Biochemist: The target is the pyrroloquinoline quinone biosynthesis protein PqqD from Methylacidiphilum caldifontis.

Target sequence: MDVEMVNRVEIPDWICYERIDNEIIMVDPTTWQYYKLDNYGAVLWEKLVALKGDVKALKNWVFEHFEADPQQMGKDIDLFIQRLVENGILVKPEVEKNPSFQG

Starting nanobody, numbered sequentially: QVQLVETGGGLVQAGGSLRLSCATSGFTLSEYTTGWYRQAPGKERELVASIGLLGIKEYADSVKGRFTISRDNAKNTISLEMNSLKPDDTAVYYCNISDGVFGDVVNWGQGTQVTVSS

The two are predicted to dock like this:
């Protein structure tokens, strides 16, 4: 699985979410699509929100607080980010437009 | 093709211990949330313990301090060590895997019976 590494993402203001027990339920109000993050995704989501989309800081926090293989944990986080971007829950910054766009 | 096979169930006296094992194949175990659920007669299937991305573990309140879930990604196995068993722990125990991000169940094992006698 080819997962692109990103250092930062944007969290759209319009995503509605609420923690219910150990899970987070999310709704995209434009499509009425529902998403559920289990305990593990809920932890990553809440920390990412607290870090304001700083994926590098999220990885550093995870590496400091969990005893699993750092390389595997990095892949886990990259997969998490990619899946949320693919579903429109997170937005990548305009990296490809910076090299192609003039100021 | 994802396959899950549970072993280790059986009959045990209250206060005893059992270790369940779930052999997995056909996928990269670390990319999924995996866990143990149980279903007693007349009750709905309930989460017992899970372990997912980052190795984070979750336990039902009724088993905290008595059960321990572990995962060995190199051997593709998930284990549940059950101590201080009670008659209320009697159930069919199922191993499962779910999407590690959104939690949708991908597959279940066939189940293994655990019976705790008083």
């Amino acid at each position: 699985m080819d997962v692109e590494m990103v250092n930062r993402v944007e969290i759209p203001d319009w995503i509605c979410y609420e923690r219910i027990d150990n899970e987070i339920i999310m709704v995209d109000p434009t499509t009425w699509q529902y998403y559920k993050l289990d305990n593990y995704g809920a932890v990553l989501w809440e920390k990412l929100v607290a870090l304001k989309g700083d994926v590098k800081a999220l990885k550093n926090w995870v590496f400091e607080h969990f005893e699993a293989d750092p390389q595997q944990m990095g892949k886990d986080i990259d997969l998490f980010i990619q899946r949320l971007v693919e579903n429109g829950i997170l937005v990548k910054p305009e990296v490809e437009k910076n090299p192609s766009f003039q100021g | 093709q994802v396959q899950l096979v549970e072993t280790g169930g059986g009959l045990v006296q209250a206060g005893g211990s059992l270790r369940l094992s779930c052999a997995t194949s056909g996928f990269t175990l670390s990319e999924y949330t995996t866990g143990w659920y149980r279903q007693a007669p007349g009750k709905e299937r309930e989460l017992v313990a899970s372990i997912g991305l980052l190795g984070i573990k979750e336990y039902a309140d009724s088993v905290k301090g008595r059960f321990t879930i572990s995962r060995d990604n190199a051997k593709n196995t998930i284990s549940l060590e059950m101590n201080s068993l009670k008659p209320d722990d009697t159930a069919v125990y199922y191993c499962n895997i779910s999407d590690g991000v959104f939690g949708d169940v991908v597959n279940w094992g066939q189940g293994t019976q655990v019976t705790v006698s008083s």

Structural biologist: Every structure and binding outcome here comes from computational prediction rather than measurement.

Biochemist: The first mutant is I56Q. The binder's Ile56, in CDR2, touches the target's Tyr40 and Phe66, and its backbone hydrogen-bonds to Tyr40. Does the change favour or disfavour binding?

Structural biologist: It disfavours predicted binding, and no reliable pose emerges. This interface may depend on isoleucine's nonpolar contact with those rings. The starting sequence remains our working design.

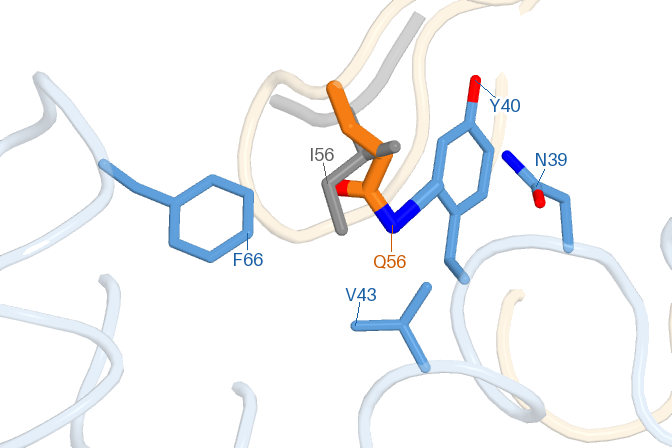
I56Q near the target's Tyr40 and Phe66, with the old side chain gray, the new one orange and target residues blue. Dashes in these pictures mark polar contacts in a single prediction; the text goes by what most predictions agree on, which may be fewer bonds.

Biochemist: Phe102 in CDR3 rests against the target's Tyr35, Leu37, Leu84, Asn87 and Ile89. With F102N, would binding suffer?

Structural biologist: Yes, it is predicted to suffer, and the placement becomes uncertain. Asparagine is probably too small and polar to cover that largely hydrophobic patch.

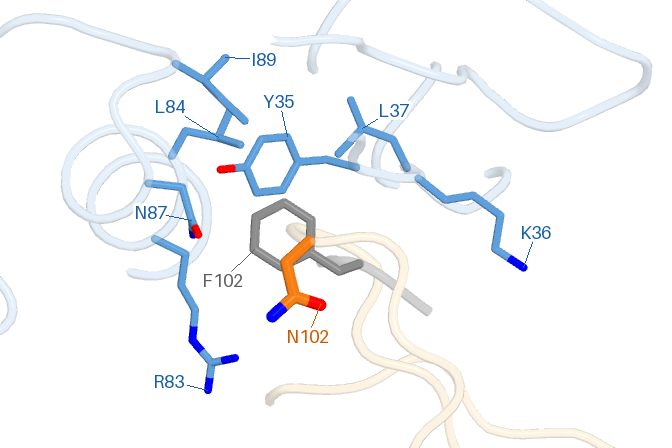
F102N with the target's Tyr35, Leu37, Leu84 and Ile89.

Biochemist: Ser50 in CDR2 hydrogen-bonds to the target's Tyr40. Does S50D show enhanced affinity over the working design?

Structural biologist: No, computed affinity is comparable. The pose is unreliable, though, so I can't say whether aspartate preserves the bond. Serine stays.

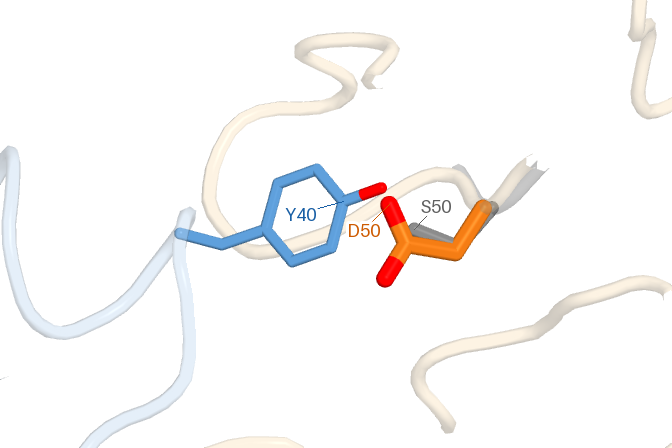
S50D overlaid on the working design's pose, beside the target's Tyr40.

Biochemist: Gly52 in CDR2 only grazes the target's Tyr40. Is G52V a stronger binder or a weaker one?

Structural biologist: A far stronger one, by prediction. Valine lies against Tyr40, the binder's Leu53 gains contacts with the target's Tyr40 and Leu44, and the backbone of the binder's Gly55 hydrogen-bonds to the target's Asp76. Valine probably fills a gap and steadies the loop. This becomes the working design.

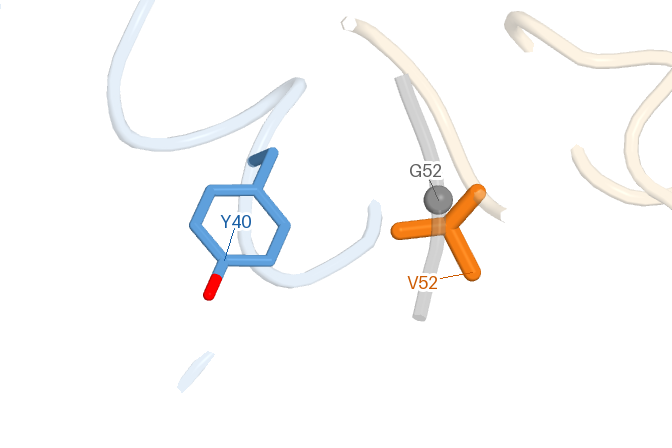
G52V beside the target's Tyr40.

Biochemist: That Leu53 now touches the target's Tyr40, Leu44 and Asp76. How does L53D bear on binding?

Structural biologist: It strongly disfavours predicted binding, leaving no trustworthy pose. A carboxylate would likely lose its water among nonpolar side chains and repel Asp76 as well.

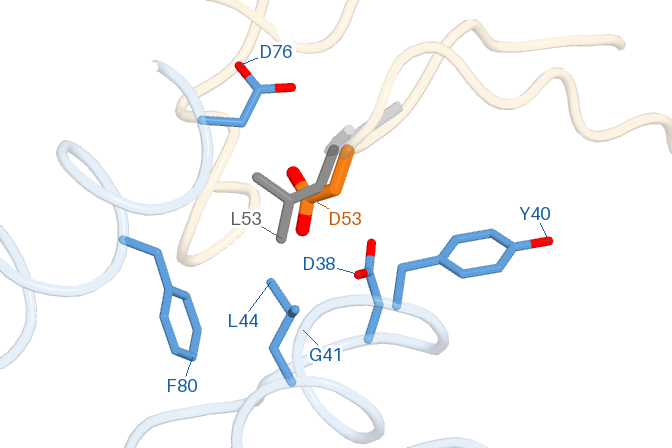
L53D among the target's Tyr40, Leu44, Asp76 and Phe80.

Biochemist: Val101 in CDR3 contacts the target's Phe80 and Arg83. If we make V101I, does binding suffer?

Structural biologist: No, it should hold steady. Isoleucine meets the same two residues, and its extra carbon apparently adds little. We keep valine.

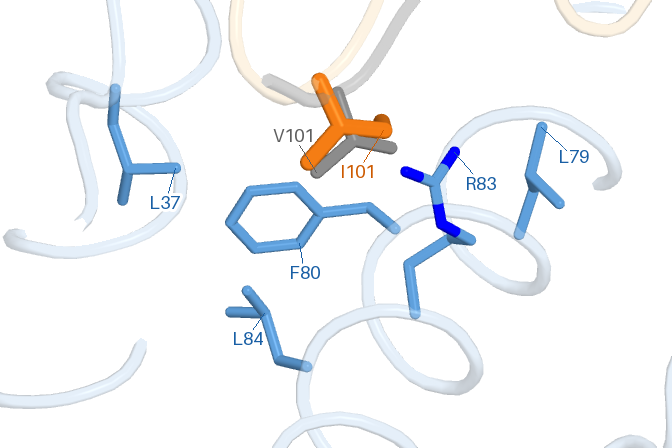
V101I near the target's Phe80 and Arg83.

Biochemist: Back to the binder's Phe102, which touches the target's Tyr35, Leu37, Arg83, Leu84, Asn87 and Ile89. Does F102H enhance affinity?

Structural biologist: No, predicted affinity is greatly diminished, with no dependable pose. Histidine keeps a ring, but a smaller, more polar one. Taken with asparagine, this suggests the patch needs hydrophobic bulk.

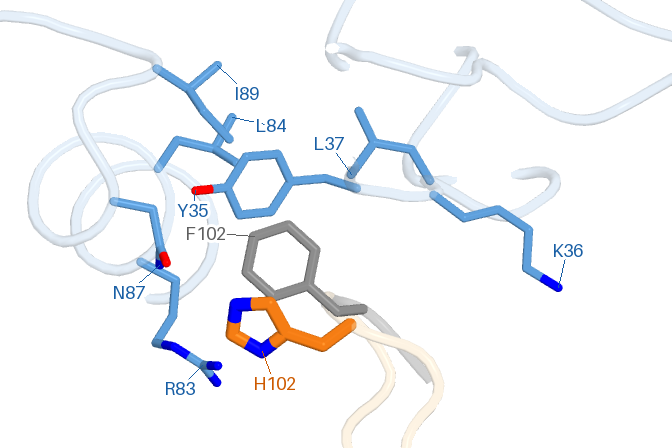
F102H overlaid on the working design's pose, near the target's Tyr35, Leu37 and Leu84.

Biochemist: Now I56Q again, with Val52 present. The binder's Ile56 still touches the target's Tyr40 and Phe66. Stronger or weaker?

Structural biologist: Stronger in this prediction, and we carry it forward. Glutamine touches the same two rings, so the contacts don't explain the gain. Perhaps Val52 holds the loop well enough that a partly polar side chain now suits this spot. A change's effect can depend on its neighbours.

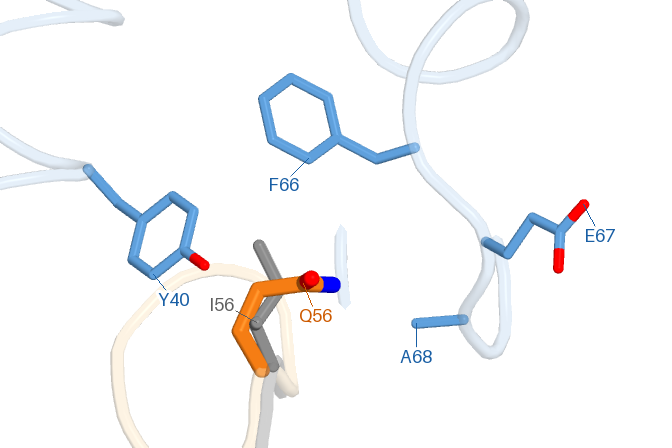
I56Q beside the target's Tyr40, Phe66 and Glu67.

Biochemist: Gly55 in CDR2 makes that backbone hydrogen bond to the target's Asp76. Does G55A favour or disfavour binding?

Structural biologist: It favours predicted binding and joins the working design. The bond persists, while the binder's Glu31 loses contact with the target's Leu79. With no contact gained, my guess is that alanine limits the loop's flexibility, making binding less costly.

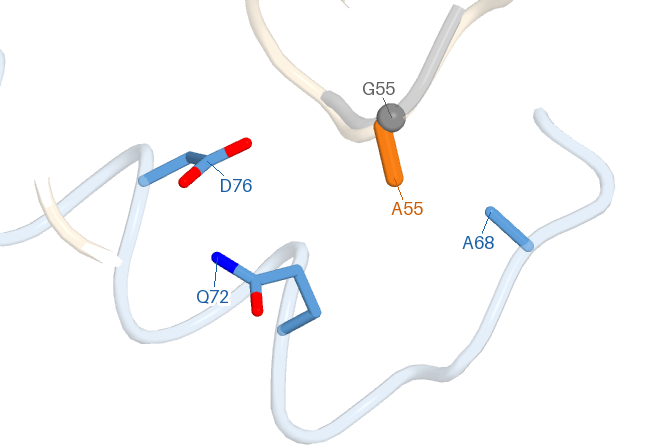
G55A near the target's Ala68, Gln72 and Asp76.

Biochemist: L53K puts a positive charge where the binder's leucine meets the target's Tyr40, Leu44 and Asp76. Would binding suffer?

Structural biologist: Yes, severely, according to the prediction, and the pose is unresolved. Lysine could in principle pair with Asp76, but both charges fare poorly here, which points to a need for nonpolar contact.

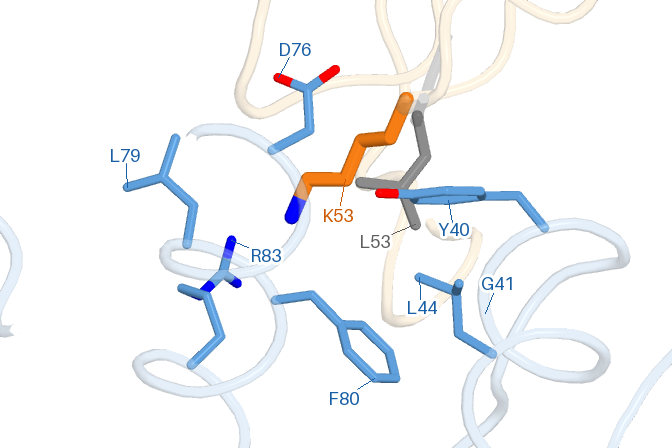
L53K among the target's Tyr40, Leu44, Asp76 and Phe80.

Biochemist: Q56I restores isoleucine where the binder's Gln56 touches the target's Tyr40 and Phe66. Is affinity enhanced?

Structural biologist: No, computed affinity falls sharply, and there is no reliable pose to inspect. The preference for glutamine holds with Val52 and Ala55 in place.

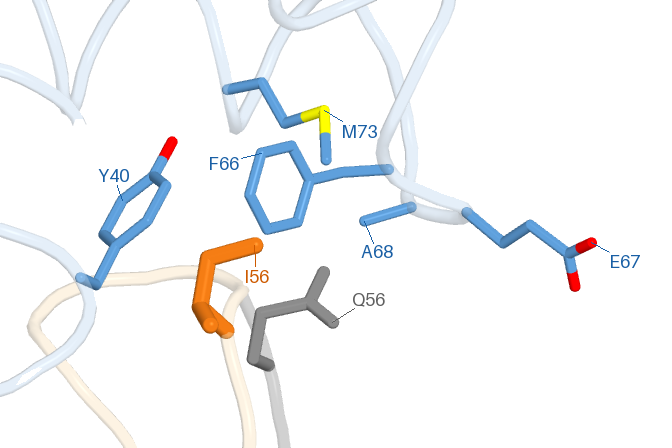
Q56I near the target's Tyr40, Phe66 and Met73.

Biochemist: Gly100 in CDR3 has no consistent contact with the target. Which describes G100L, stronger or weaker?

Structural biologist: Stronger, as modelled, so we keep it. Leucine reaches the target's Asp76 and Leu79. The binder's Glu31 regains Leu79 and forms a salt bridge with the target's Lys75, although the binder's Asn73 loses a hydrogen bond to the target's Gln72. Covering more of this helical surface plausibly outweighs that loss.

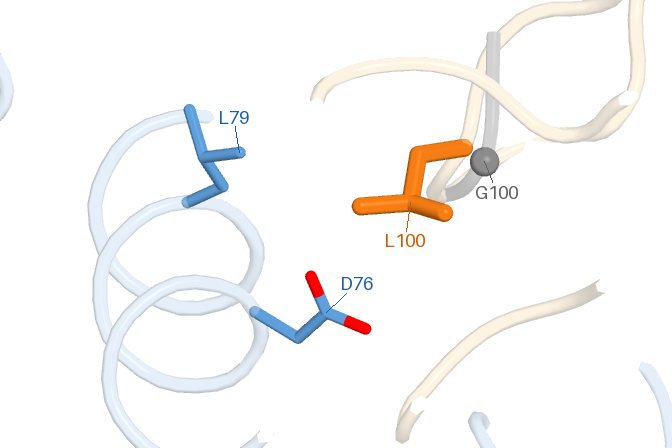
G100L beside the target's Asp76 and Leu79.

Biochemist: Leu54 in CDR2 nestles among the target's Leu44, Val62, Phe66, Met73 and Ile77, and its backbone hydrogen-bonds to Asp76. What does L54P do to binding?

Structural biologist: It strongly disfavours predicted binding. Proline keeps Val62, Phe66 and Met73 and adds Tyr40, but loses Leu44, Ile77 and the hydrogen bond. The binder's Ala55 gains the target's Gln72 and Met73, while Ser30 and Glu31 in CDR1 lose contacts with Gln72 and Lys75. Proline has no backbone NH to donate and is probably too short for the pocket.

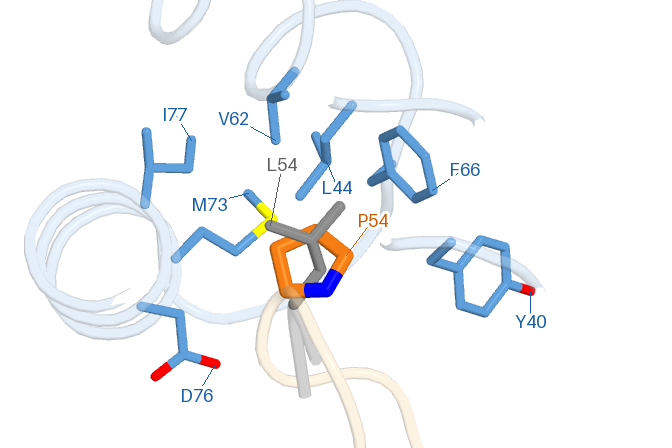
L54P among the target's Leu44, Val62, Phe66, Met73 and Ile77.

Biochemist: With Q56L replacing the binder's glutamine against the target's Tyr40 and Phe66, would binding suffer?

Structural biologist: Yes, the predicted loss is large. Leucine touches both rings, and the binder's Glu58 gains contact with the target's Asn39. However, the binder's Ser30 loses hydrogen bonds to the target's Gln72 and Lys75, and its Glu31 loses a contact with Lys75. The binder may sit slightly differently, at CDR1's expense.

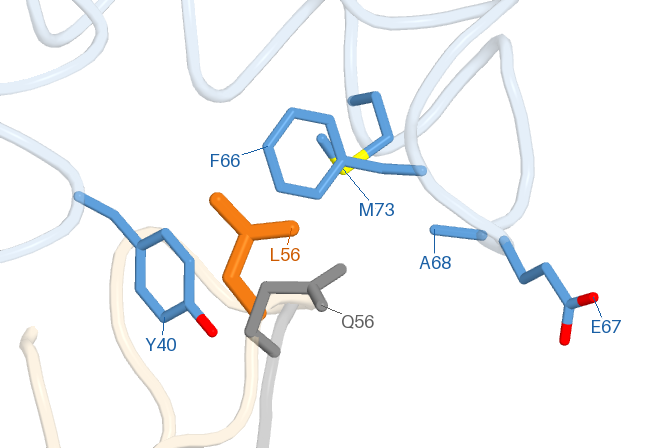
Q56L beside the target's Tyr40 and Phe66.

Biochemist: Does V101Y enhance affinity? The binder's valine still lies against the target's Phe80 and Arg83.

Structural biologist: No, modelled affinity is much diminished. Tyrosine keeps both contacts, adds the target's Leu79 and hydrogen-bonds to the backbone of Asp76. But the binder's Leu100 loses Asp76 and Leu79, and its Ala55 loses the bond to Asp76. The large ring seems to crowd out its neighbours.

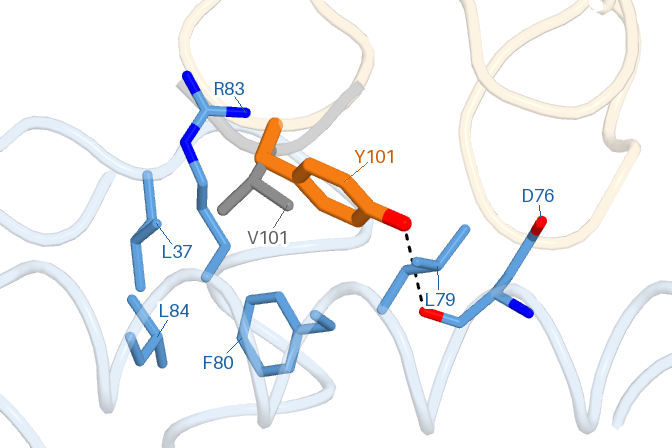
V101Y near the target's Asp76, Leu79, Phe80 and Arg83.

Biochemist: The binder's Leu53 now touches the target's Tyr40, Leu44, Asp76 and Phe80. Is L53I stronger or weaker?

Structural biologist: Neither; it is predicted to bind equivalently, with the same partners. Nonpolar character at this size seems to matter more than branching. Leucine stays.

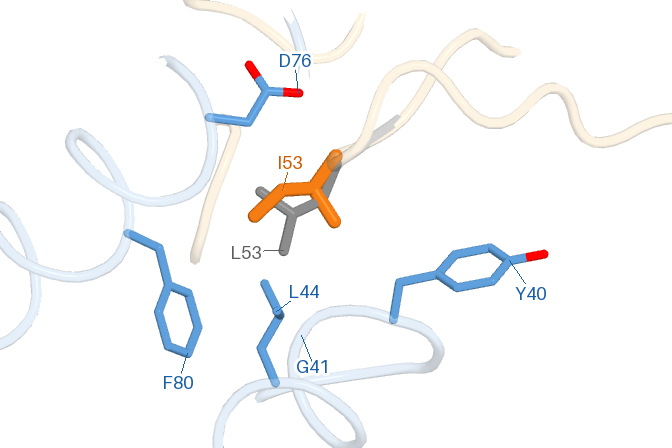
L53I among the target's Tyr40, Leu44, Asp76 and Phe80.

Biochemist: Consider Q56I with Leu100 present, the binder's Gln56 still touching the target's Tyr40 and Phe66. Does it favour or disfavour binding?

Structural biologist: It strongly disfavours predicted binding. Isoleucine meets both rings, but the binder's Ser30 and Glu31 lose the same contacts with the target's Gln72 and Lys75 as they do with leucine. Glutamine may permit a fit that engages CDR1 and CDR2 together.

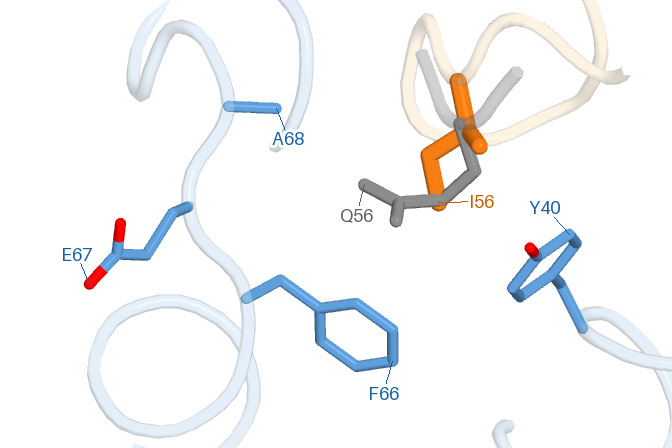
Q56I near the target's Tyr40, Phe66 and Ala68.

Biochemist: Which design comes out best overall?

Structural biologist: The one carrying G52V+G55A+I56Q+G100L. It is predicted to bind far better than the start, and its modelled interface is confident.

Its sequence is: QVQLVETGGGLVQAGGSLRLSCATSGFTLSEYTTGWYRQAPGKERELVASIVLLAQKEYADSVKGRFTISRDNAKNTISLEMNSLKPDDTAVYYCNISDLVFGDVVNWGQGTQVTVSS

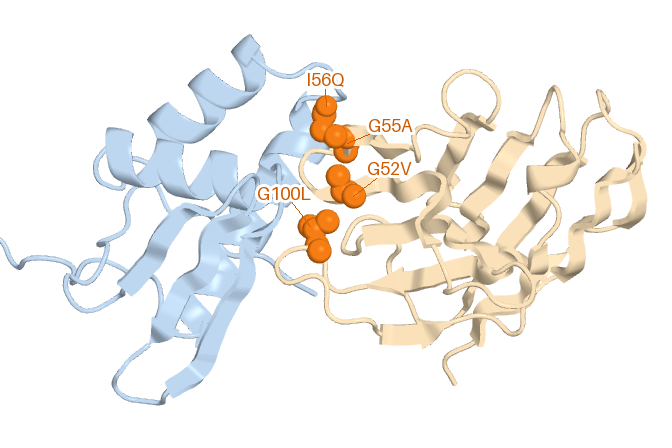
The final complex, with the target pale blue, the binder pale orange and side chains that differ from the start as orange spheres.

Biochemist: So what does this target want from a binder?

Structural biologist: The predictions favour hydrophobic anchors in two loops. In CDR2, that means valine at 52 against the target's Tyr40, leucine or isoleucine at 53, and leucine at 54 in the pocket lined by Leu44, Val62, Phe66, Met73 and Ile77. Alanine suits 55, and the backbones of 54 and 55 bond to the target's Asp76. With Val52 present, glutamine is preferred at 56.

In CDR3, they favour leucine at 100 over the target's Leu79, valine or isoleucine at 101 against Phe80, and phenylalanine at 102 on the patch around Tyr35, Leu37, Leu84 and Ile89.

Polar links complete the modelled interface: the binder's Ser30 to the target's Gln72 and Lys75, Glu31 to Lys75, Glu58 to Asn39, and Asp99 to Arg83. No mutant changes those binder residues, so their individual worth is unknown.

The predictions argue against charge at 53, proline at 54, tyrosine at 101, smaller polar residues at 102 and, in the improved loop, leucine or isoleucine at 56.